Side-chain changes in a minibinder against a DUF3788 protein

The target is a bacterial protein containing a DUF3788 domain. Its binding site combines strands bearing aromatic and aliphatic side chains with loops rich in basic residues. The binder is a helical miniprotein of 77 residues. All structures and binding outcomes here are computed, and none has been tested experimentally.

Target sequence: MTTENPERLIDKTETPTPERIEKHVGKRNYALWRALEEEIARRYPGVFEPDWLYGGKKHGWSLRYKKNRSFCTLIPEKNRFALCIVFGVEEQAKVETIKEELQPIVREQYDAAAVYHDGKWLLLGVSNKADLKDVLALLAIKRSPKIIK

Starting binder sequence: GIEEIFRALGDGPSSPEEFLGLLQRLEREIAAADLSPEEKEEYARMAKSLYEAFEPFMEPTPEIKRVYDRILALLAQ

Predicted starting complex, target first:
């Protein structure tokens, strides 16, 4: 699977601050980032303690949402951001039940996502509210929300 | 056990430190196990697949590469 790979946040000396994230991804994309985080917090209150992962000079910082199992990982990129979701075998079967409700492009990216061992590693760019809606639907497969919007 | 470690490796993106720690545990468990040829072959495929999965998320350190290579060598015996 290939994604656009614009410059990452690579300065190891400081965990990304909200200001640095906004400056890097842009105001519009940061609003989508914030909306995603707020919706996760609303739908899964008290569940996740997100943490920043540093992948080295080439890959930089990413923000992982995890409890016992990984939920998603947000990746700030120059003038955009991406989201990684890993679906296990049982979760992949559940995604099949909602695929027709996803945007065609998201469905295509899901189908093309590589399977490593038994997990399907989906990497999606998020650039509008329709993307956000699809992301939240996919995340609901991994964990049932307390609140559905 | 070995399969629990593989599930942890395949759970999603991790830090280089977490990845290394899981690989070191995997090496110890494989070295201690009495594995069939079929199991060795399967575990080698799994290890290679999971190492590839991390490529978009981190650059392997020299130590990660060394531990990974030792794991593959153990499984090739």
């Amino acid at each position: 699977m290939t994604t656009e790979n614009p410059e990452r946040l690579i300065d190891k000396t400081e965990t990304p601050t909200p200001e640095r994230i906004e400056k890097h991804v842009g105001k519009r994309n940061y609003a989508l980032w914030r909306a995603l985080e707020e919706e996760i917090a609303r739908r899964y209150p008290g569940v996740f303690e997100p943490d920043w992962l540093y992948g080295g000079k080439k890959h930089g910082w990413s923000l992982r949402y995890k409890k016992n199992r990984s939920f998603c990982t947000l990746i700030p990129e120059k003038n955009r951001f991406a989201l990684c979701i890993v679906f296990g075998v049982e979760e992949q079967a559940k995604v099949e039940t909602i695929k027709e409700e996803l945007q065609p492009i998201v469905r295509e990216q899901y189908d093309a996502a590589a399977v490593y061992h038994d997990g399907k590693w989906l990497l999606l760019g998020v650039s509008n509210k329709a993307d956000l809606k699809d992301v939240l639907a996919l995340l609901a497969i991994k964990r049932s929300p307390k609140i559905i919007k | 056990g070995i399969e629990e470690i593989f599930r942890a490796l395949g759970d999603g993106p991790s830090s280089p430190e977490e990845f290394l720690g899981l690989l070191q545990r995997l090496e110890r468990e494989i070295a201690a196990a009495d594995l069939s040829p079929e199991e060795k072959e399967e575990y080698a495929r799994m290890a290679k697949s999971l190492y590839e999965a991390f490529e978009p998320f981190m650059e392997p350190t020299p130590e990660i590469k060394r531990v990974y290579d030792r794991i593959l060598a153990l499984l090739a015996q």

The binder's third helix lies against target Tyr116, His117 and Trp121, while the loop after its first helix meets target Arg64, Arg69 and Ser70. Each mutant is built on and compared with the working design, the best so far, which is initially the starting binder.

The mutant A53K/E59K is predicted to bind far more weakly, and yields no reliable pose. Binder Ala53 had rested against target Tyr116 and Trp121, and Glu59 had made a backbone hydrogen bond to target Gly55. Lysine could be too long for the first site or repelled by the basic loop at the second.

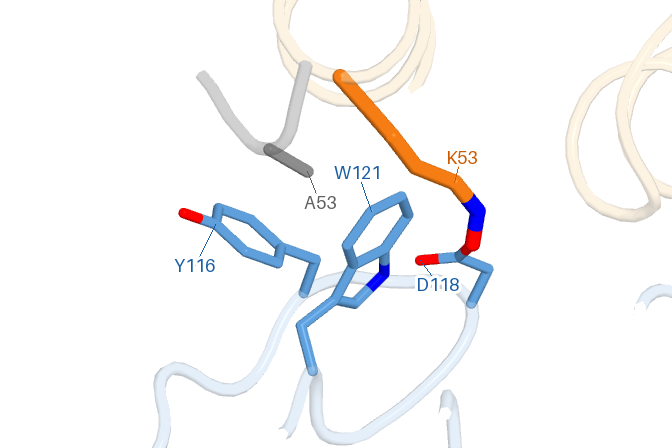
A53K beside target Tyr116, Asp118 and Trp121, with the old side chain gray, the new one orange and target residues blue. These views use one predicted model apiece and draw its polar contacts as dashes; a bond that most other predictions lack is treated as absent in the text.

L9V/F57V also has much weaker predicted binding. Binder position 9 only grazes target Trp121 either way. Phe57, however, spans target Ile75, Cys84 and Trp121, whereas valine reaches only the tryptophan, probably leaving this hydrophobic patch underfilled. Binder Ser49 and Glu52 also lose their target contacts.

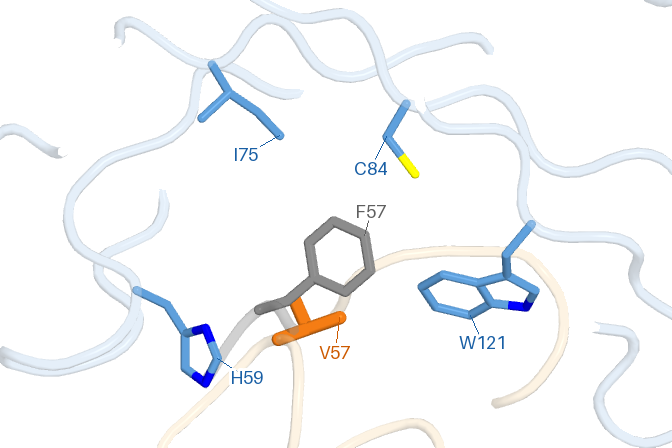
F57V with target His59, Ile75, Cys84 and Trp121.

With D11E/E18D, predicted affinity falls sharply although both charges are conserved. Glu11 keeps the salt bridge to target Arg69 but loses aspartate's packing and hydrogen bond with target Ser70. The shorter Asp18 no longer pairs with target Arg64, and binder Pro13 loses its backbone bond to that arginine. Side-chain length appears to matter as well as charge.

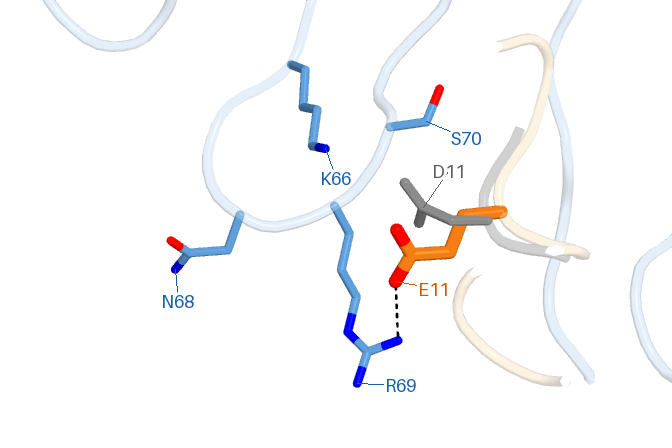
D11E with target Lys66, Asn68, Arg69 and Ser70.

S14L/E52K is predicted to bind more tightly and becomes the working design. Leu14, like serine, only brushes target Leu53 and Arg64, and Lys52 lies against target Tyr116 as glutamate did, so these contacts do not explain the gain. Elsewhere, binder Glu59 adds a salt bridge to target Lys58 and a backbone bond to target His59, while the Pro56 backbone switches from that histidine to target Arg8.

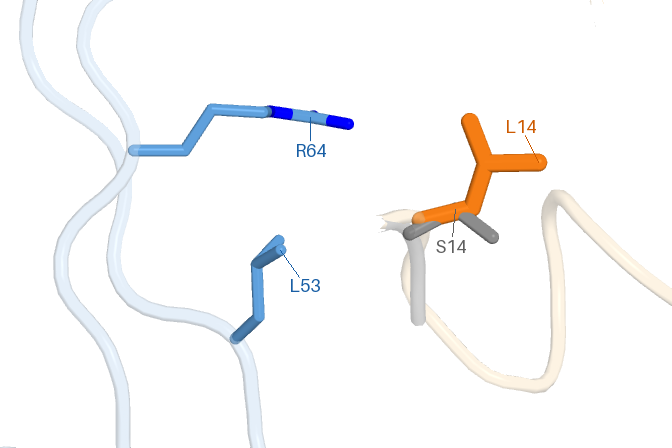
S14L with target Leu53 and Arg64.

For L14V/A53W, the prediction is weaker binding. Val14 remains peripheral. Trp53 adds target Val115 to alanine's two aromatic partners, but binder Ser49 loses its hydrogen bond to target His117, and Leu50 its packing there. The bulky ring may push the helix out of place.

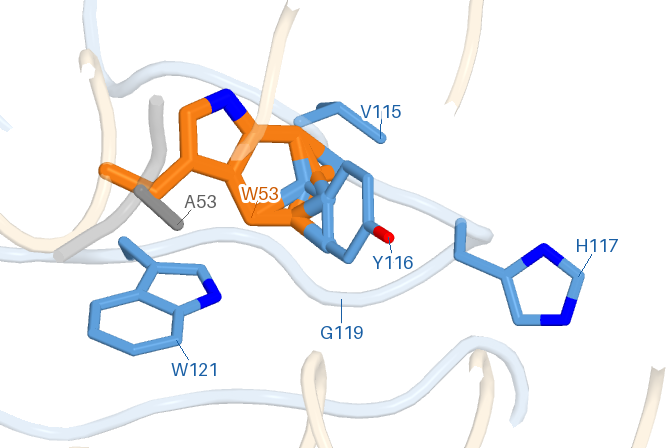
A53W with target Val115, Tyr116, His117, Gly119 and Trp121.

E55D/E59Y is expected to bind much more weakly. Asp55 preserves the backbone bond to target His59. Tyr59 leans on target Lys58 but gives up the salt bridge and the backbone bonds to target Gly55 and His59, suggesting that aromatic packing is a poor substitute along this loop.

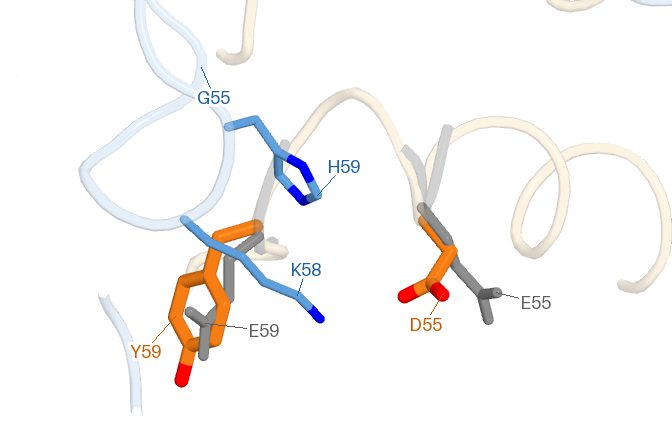
E59Y and E55D with target Gly55, Lys58 and His59.

Predicted binding weakens with P13V/M58Y. Val13 holds target Arg64 and Thr73 but lacks proline's reach to target Cys84 and Trp121. Tyr58 touches target Gly55 as methionine did, yet the neighbouring Glu59 loses both backbone bonds. Either change could be responsible.

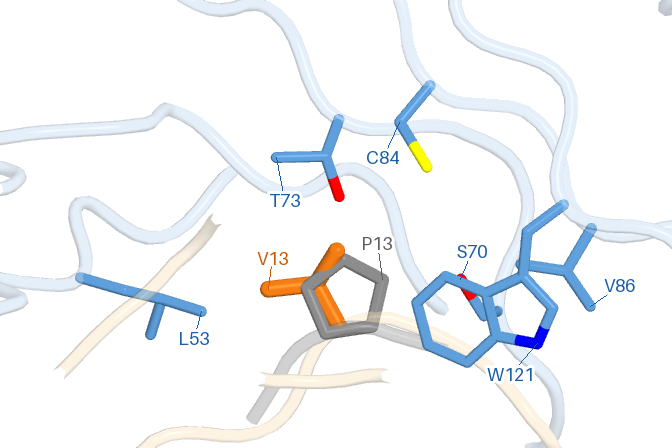
P13V with target Leu53, Ser70, Thr73, Cys84, Val86 and Trp121.

S15Q/F54A leaves predicted binding about the same. Gln15 packs against target Leu53, which serine scarcely reached, while Ala54 gives up phenylalanine's contact with target Trp121. That contact may be dispensable, or the two changes may offset each other. The working design is retained.

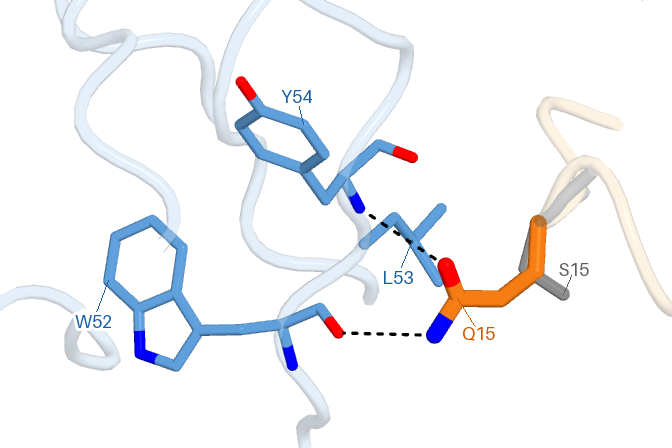
S15Q with target Trp52, Leu53 and Tyr54.

G10F/F54L likewise makes little predicted difference and is not adopted. Leu54 maintains contact with target Trp121. Phe10 reaches target Tyr116 and His117, but binder Leu50 loses both and Ser49 loses its hydrogen bond, so the new ring seems to replace contacts more than add them.

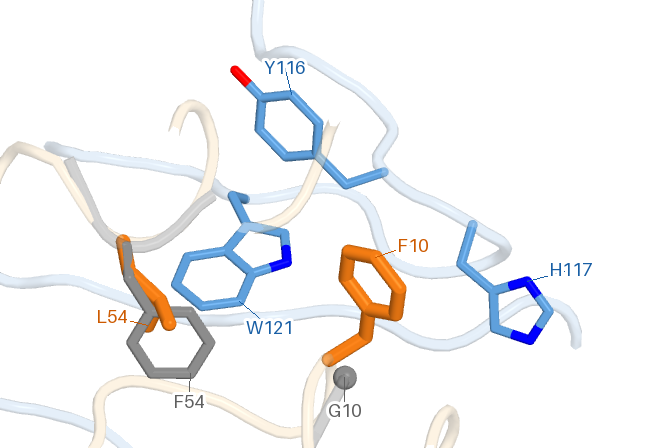
G10F and F54L with target Tyr116, His117 and Trp121.

E18W/M58H is predicted to bind far more weakly, with no dependable placement on the target. Tryptophan cannot reproduce the salt bridge from binder Glu18 to target Arg64, and histidine puts a polar ring where flexible methionine met target Gly55. Without a pose, these explanations remain tentative.

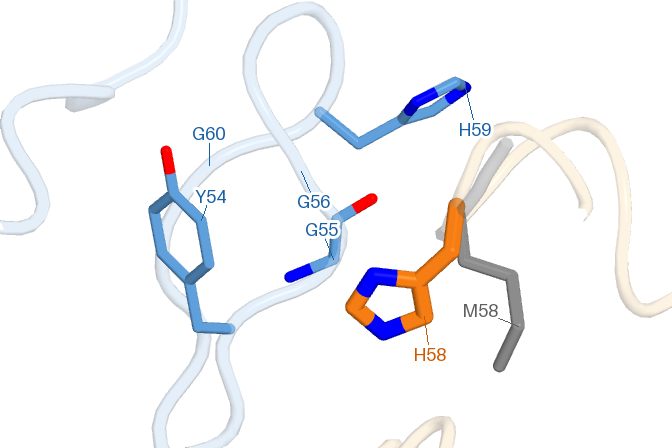
M58H, overlaid on the working design's pose, with target Tyr54, Gly55, Gly56, His59 and Gly60.

Under G21E/E42R, predicted affinity is essentially unchanged, and the working design stands. Neither binder position makes a lasting target contact before or after, which plausibly explains the tolerance. The salt bridge from binder Glu59 to target Lys58 disappears without evident cost.

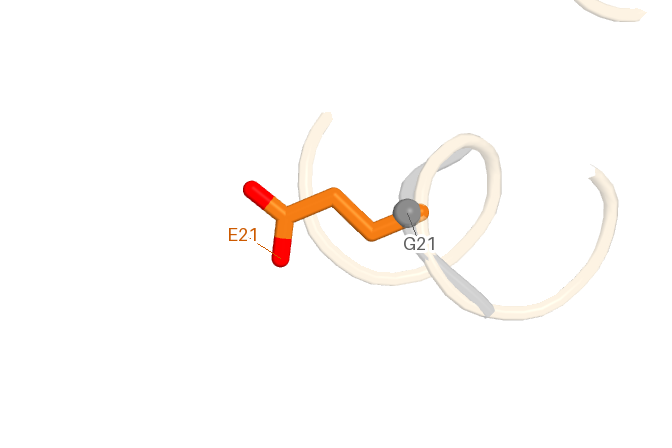
G21E, with no target residue near enough to draw.

S49I/E55S brings a large drop in predicted affinity. Ile49 still lies against target Tyr116 but has no hydroxyl to bond with the backbone of target His117, and binder Lys52 loses the tyrosine. Ser55 keeps its backbone bond to target His59. Since G10F/F54L lost the Ser49 bond at little cost, that loss is probably not the whole explanation.

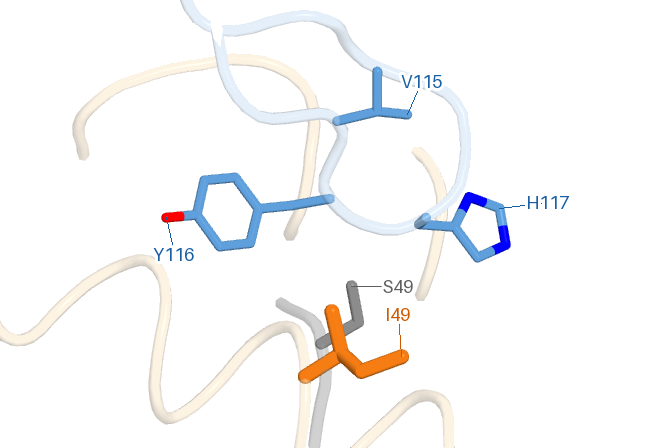
S49I with target Val115, Tyr116 and His117.

P13R/L50M is expected to bind much more weakly. Arg13 gains a hydrogen bond to target Ser62 but leaves target Cys84 and Trp121, and brings positive charge near target Arg64, probably a poor exchange. Met50 keeps leucine's partners, target Tyr116 and His117, although binder Lys52 and Phe54 lose their aromatic contacts.

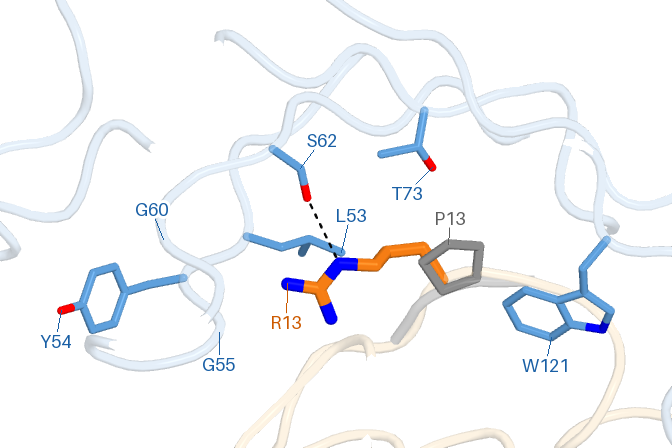
P13R with target Leu53, Tyr54, Gly55, Gly60, Ser62, Thr73 and Trp121.

The modelled binding of L14I/E18R is weaker. Ile14 stays at the margin, while Arg18 makes no stable contact where glutamate paired with target Arg64, consistent with repulsion between like charges. Binder Pro13 also slips off target Thr73, and Glu59 loses its links to target Lys58 and His59.

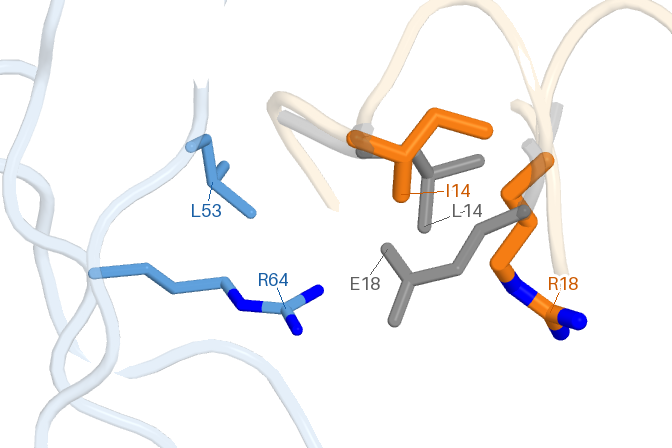
L14I and E18R with target Leu53 and Arg64.

I5L/M58Q is predicted to bind far more weakly. Binder position 5 has no persistent target contact with either side chain. Gln58 still meets target Gly55, but Glu59 loses both backbone bonds, as it did beside Tyr58. Methionine may help seat this binder loop.

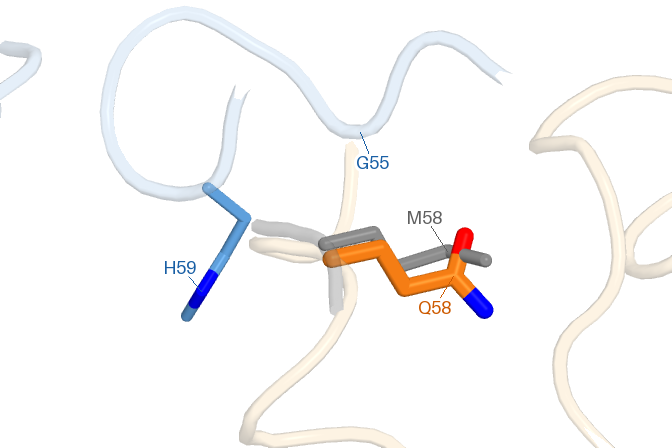
M58Q with target Gly55 and His59.

P13I/P56R is predicted to bind more tightly and becomes the working design. Ile13 gives up target Trp121 but keeps the backbone bond to target Arg64 and packing on target Thr73 and Cys84, the last of which valine and arginine missed. Arg56 lies against target Tyr116, and its backbone bonds to target His59 instead of Arg8. Binder Met58 extends onto target Leu53 and Tyr54, while Phe54's packing and Glu59's salt bridge are lost. Neither mutation can be credited alone.

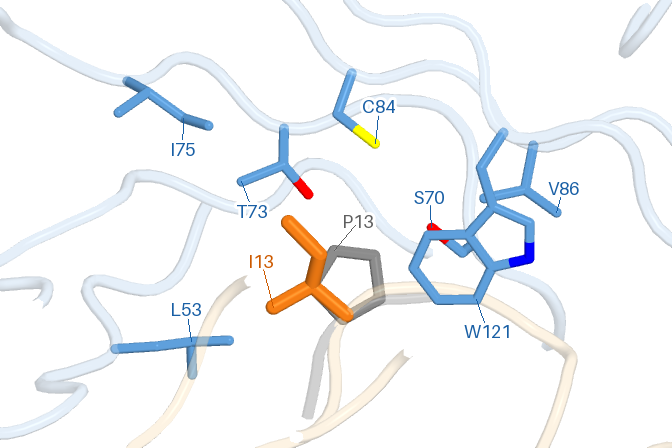
P13I with target Leu53, Ser70, Thr73, Ile75, Cys84, Val86 and Trp121.

The best design overall carries P13I/S14L/E52K/P56R. It is predicted to bind far more tightly than the starting binder, with a confidently modelled interface.

Final binder sequence: GIEEIFRALGDGILSPEEFLGLLQRLEREIAAADLSPEEKEEYARMAKSLYKAFERFMEPTPEIKRVYDRILALLAQ

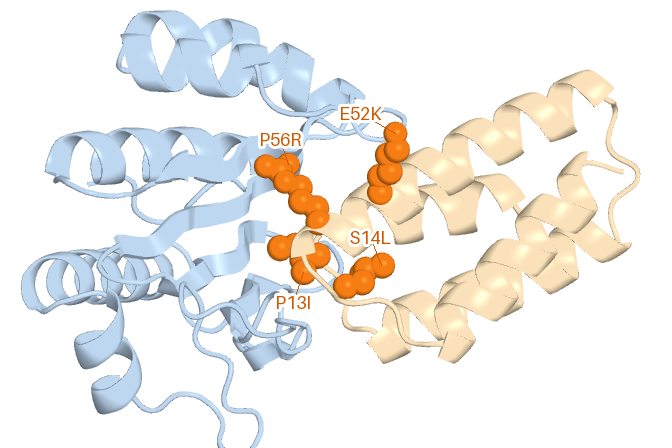
The final complex, with the target pale blue, the binder pale orange and side chains that differ from the start as orange spheres.

Because mutations come in pairs, preferences at single positions are inferences. The predictions favor a hydrophobic centre, with binder Phe57 covering target Ile75, Cys84 and Trp121, and a nonpolar residue at 13, best isoleucine, reaching target Thr73 and Cys84. Against target Tyr116 and His117, they favor small residues at binder positions 49 and 53, serine and alanine, surrounded by Met46, Leu50, Lys52 and Arg56.

At the edges, they favor binder Asp11 for target Arg69 and Ser70, Glu18 for target Arg64, and peripheral Leu14. Binder Glu55, Met58 and Glu59 suit the target loop running from Gly55 to His59, where backbone bonds seem more important than the salt bridge. Binder positions 21, 42 and 54 appear tolerant. The changes to avoid, on these predictions, are shrinking Phe57, enlarging Ser49 or Ala53, replacing Met58 with a polar or aromatic residue, and altering the length or charge of the acidic side chains that face the target's arginines.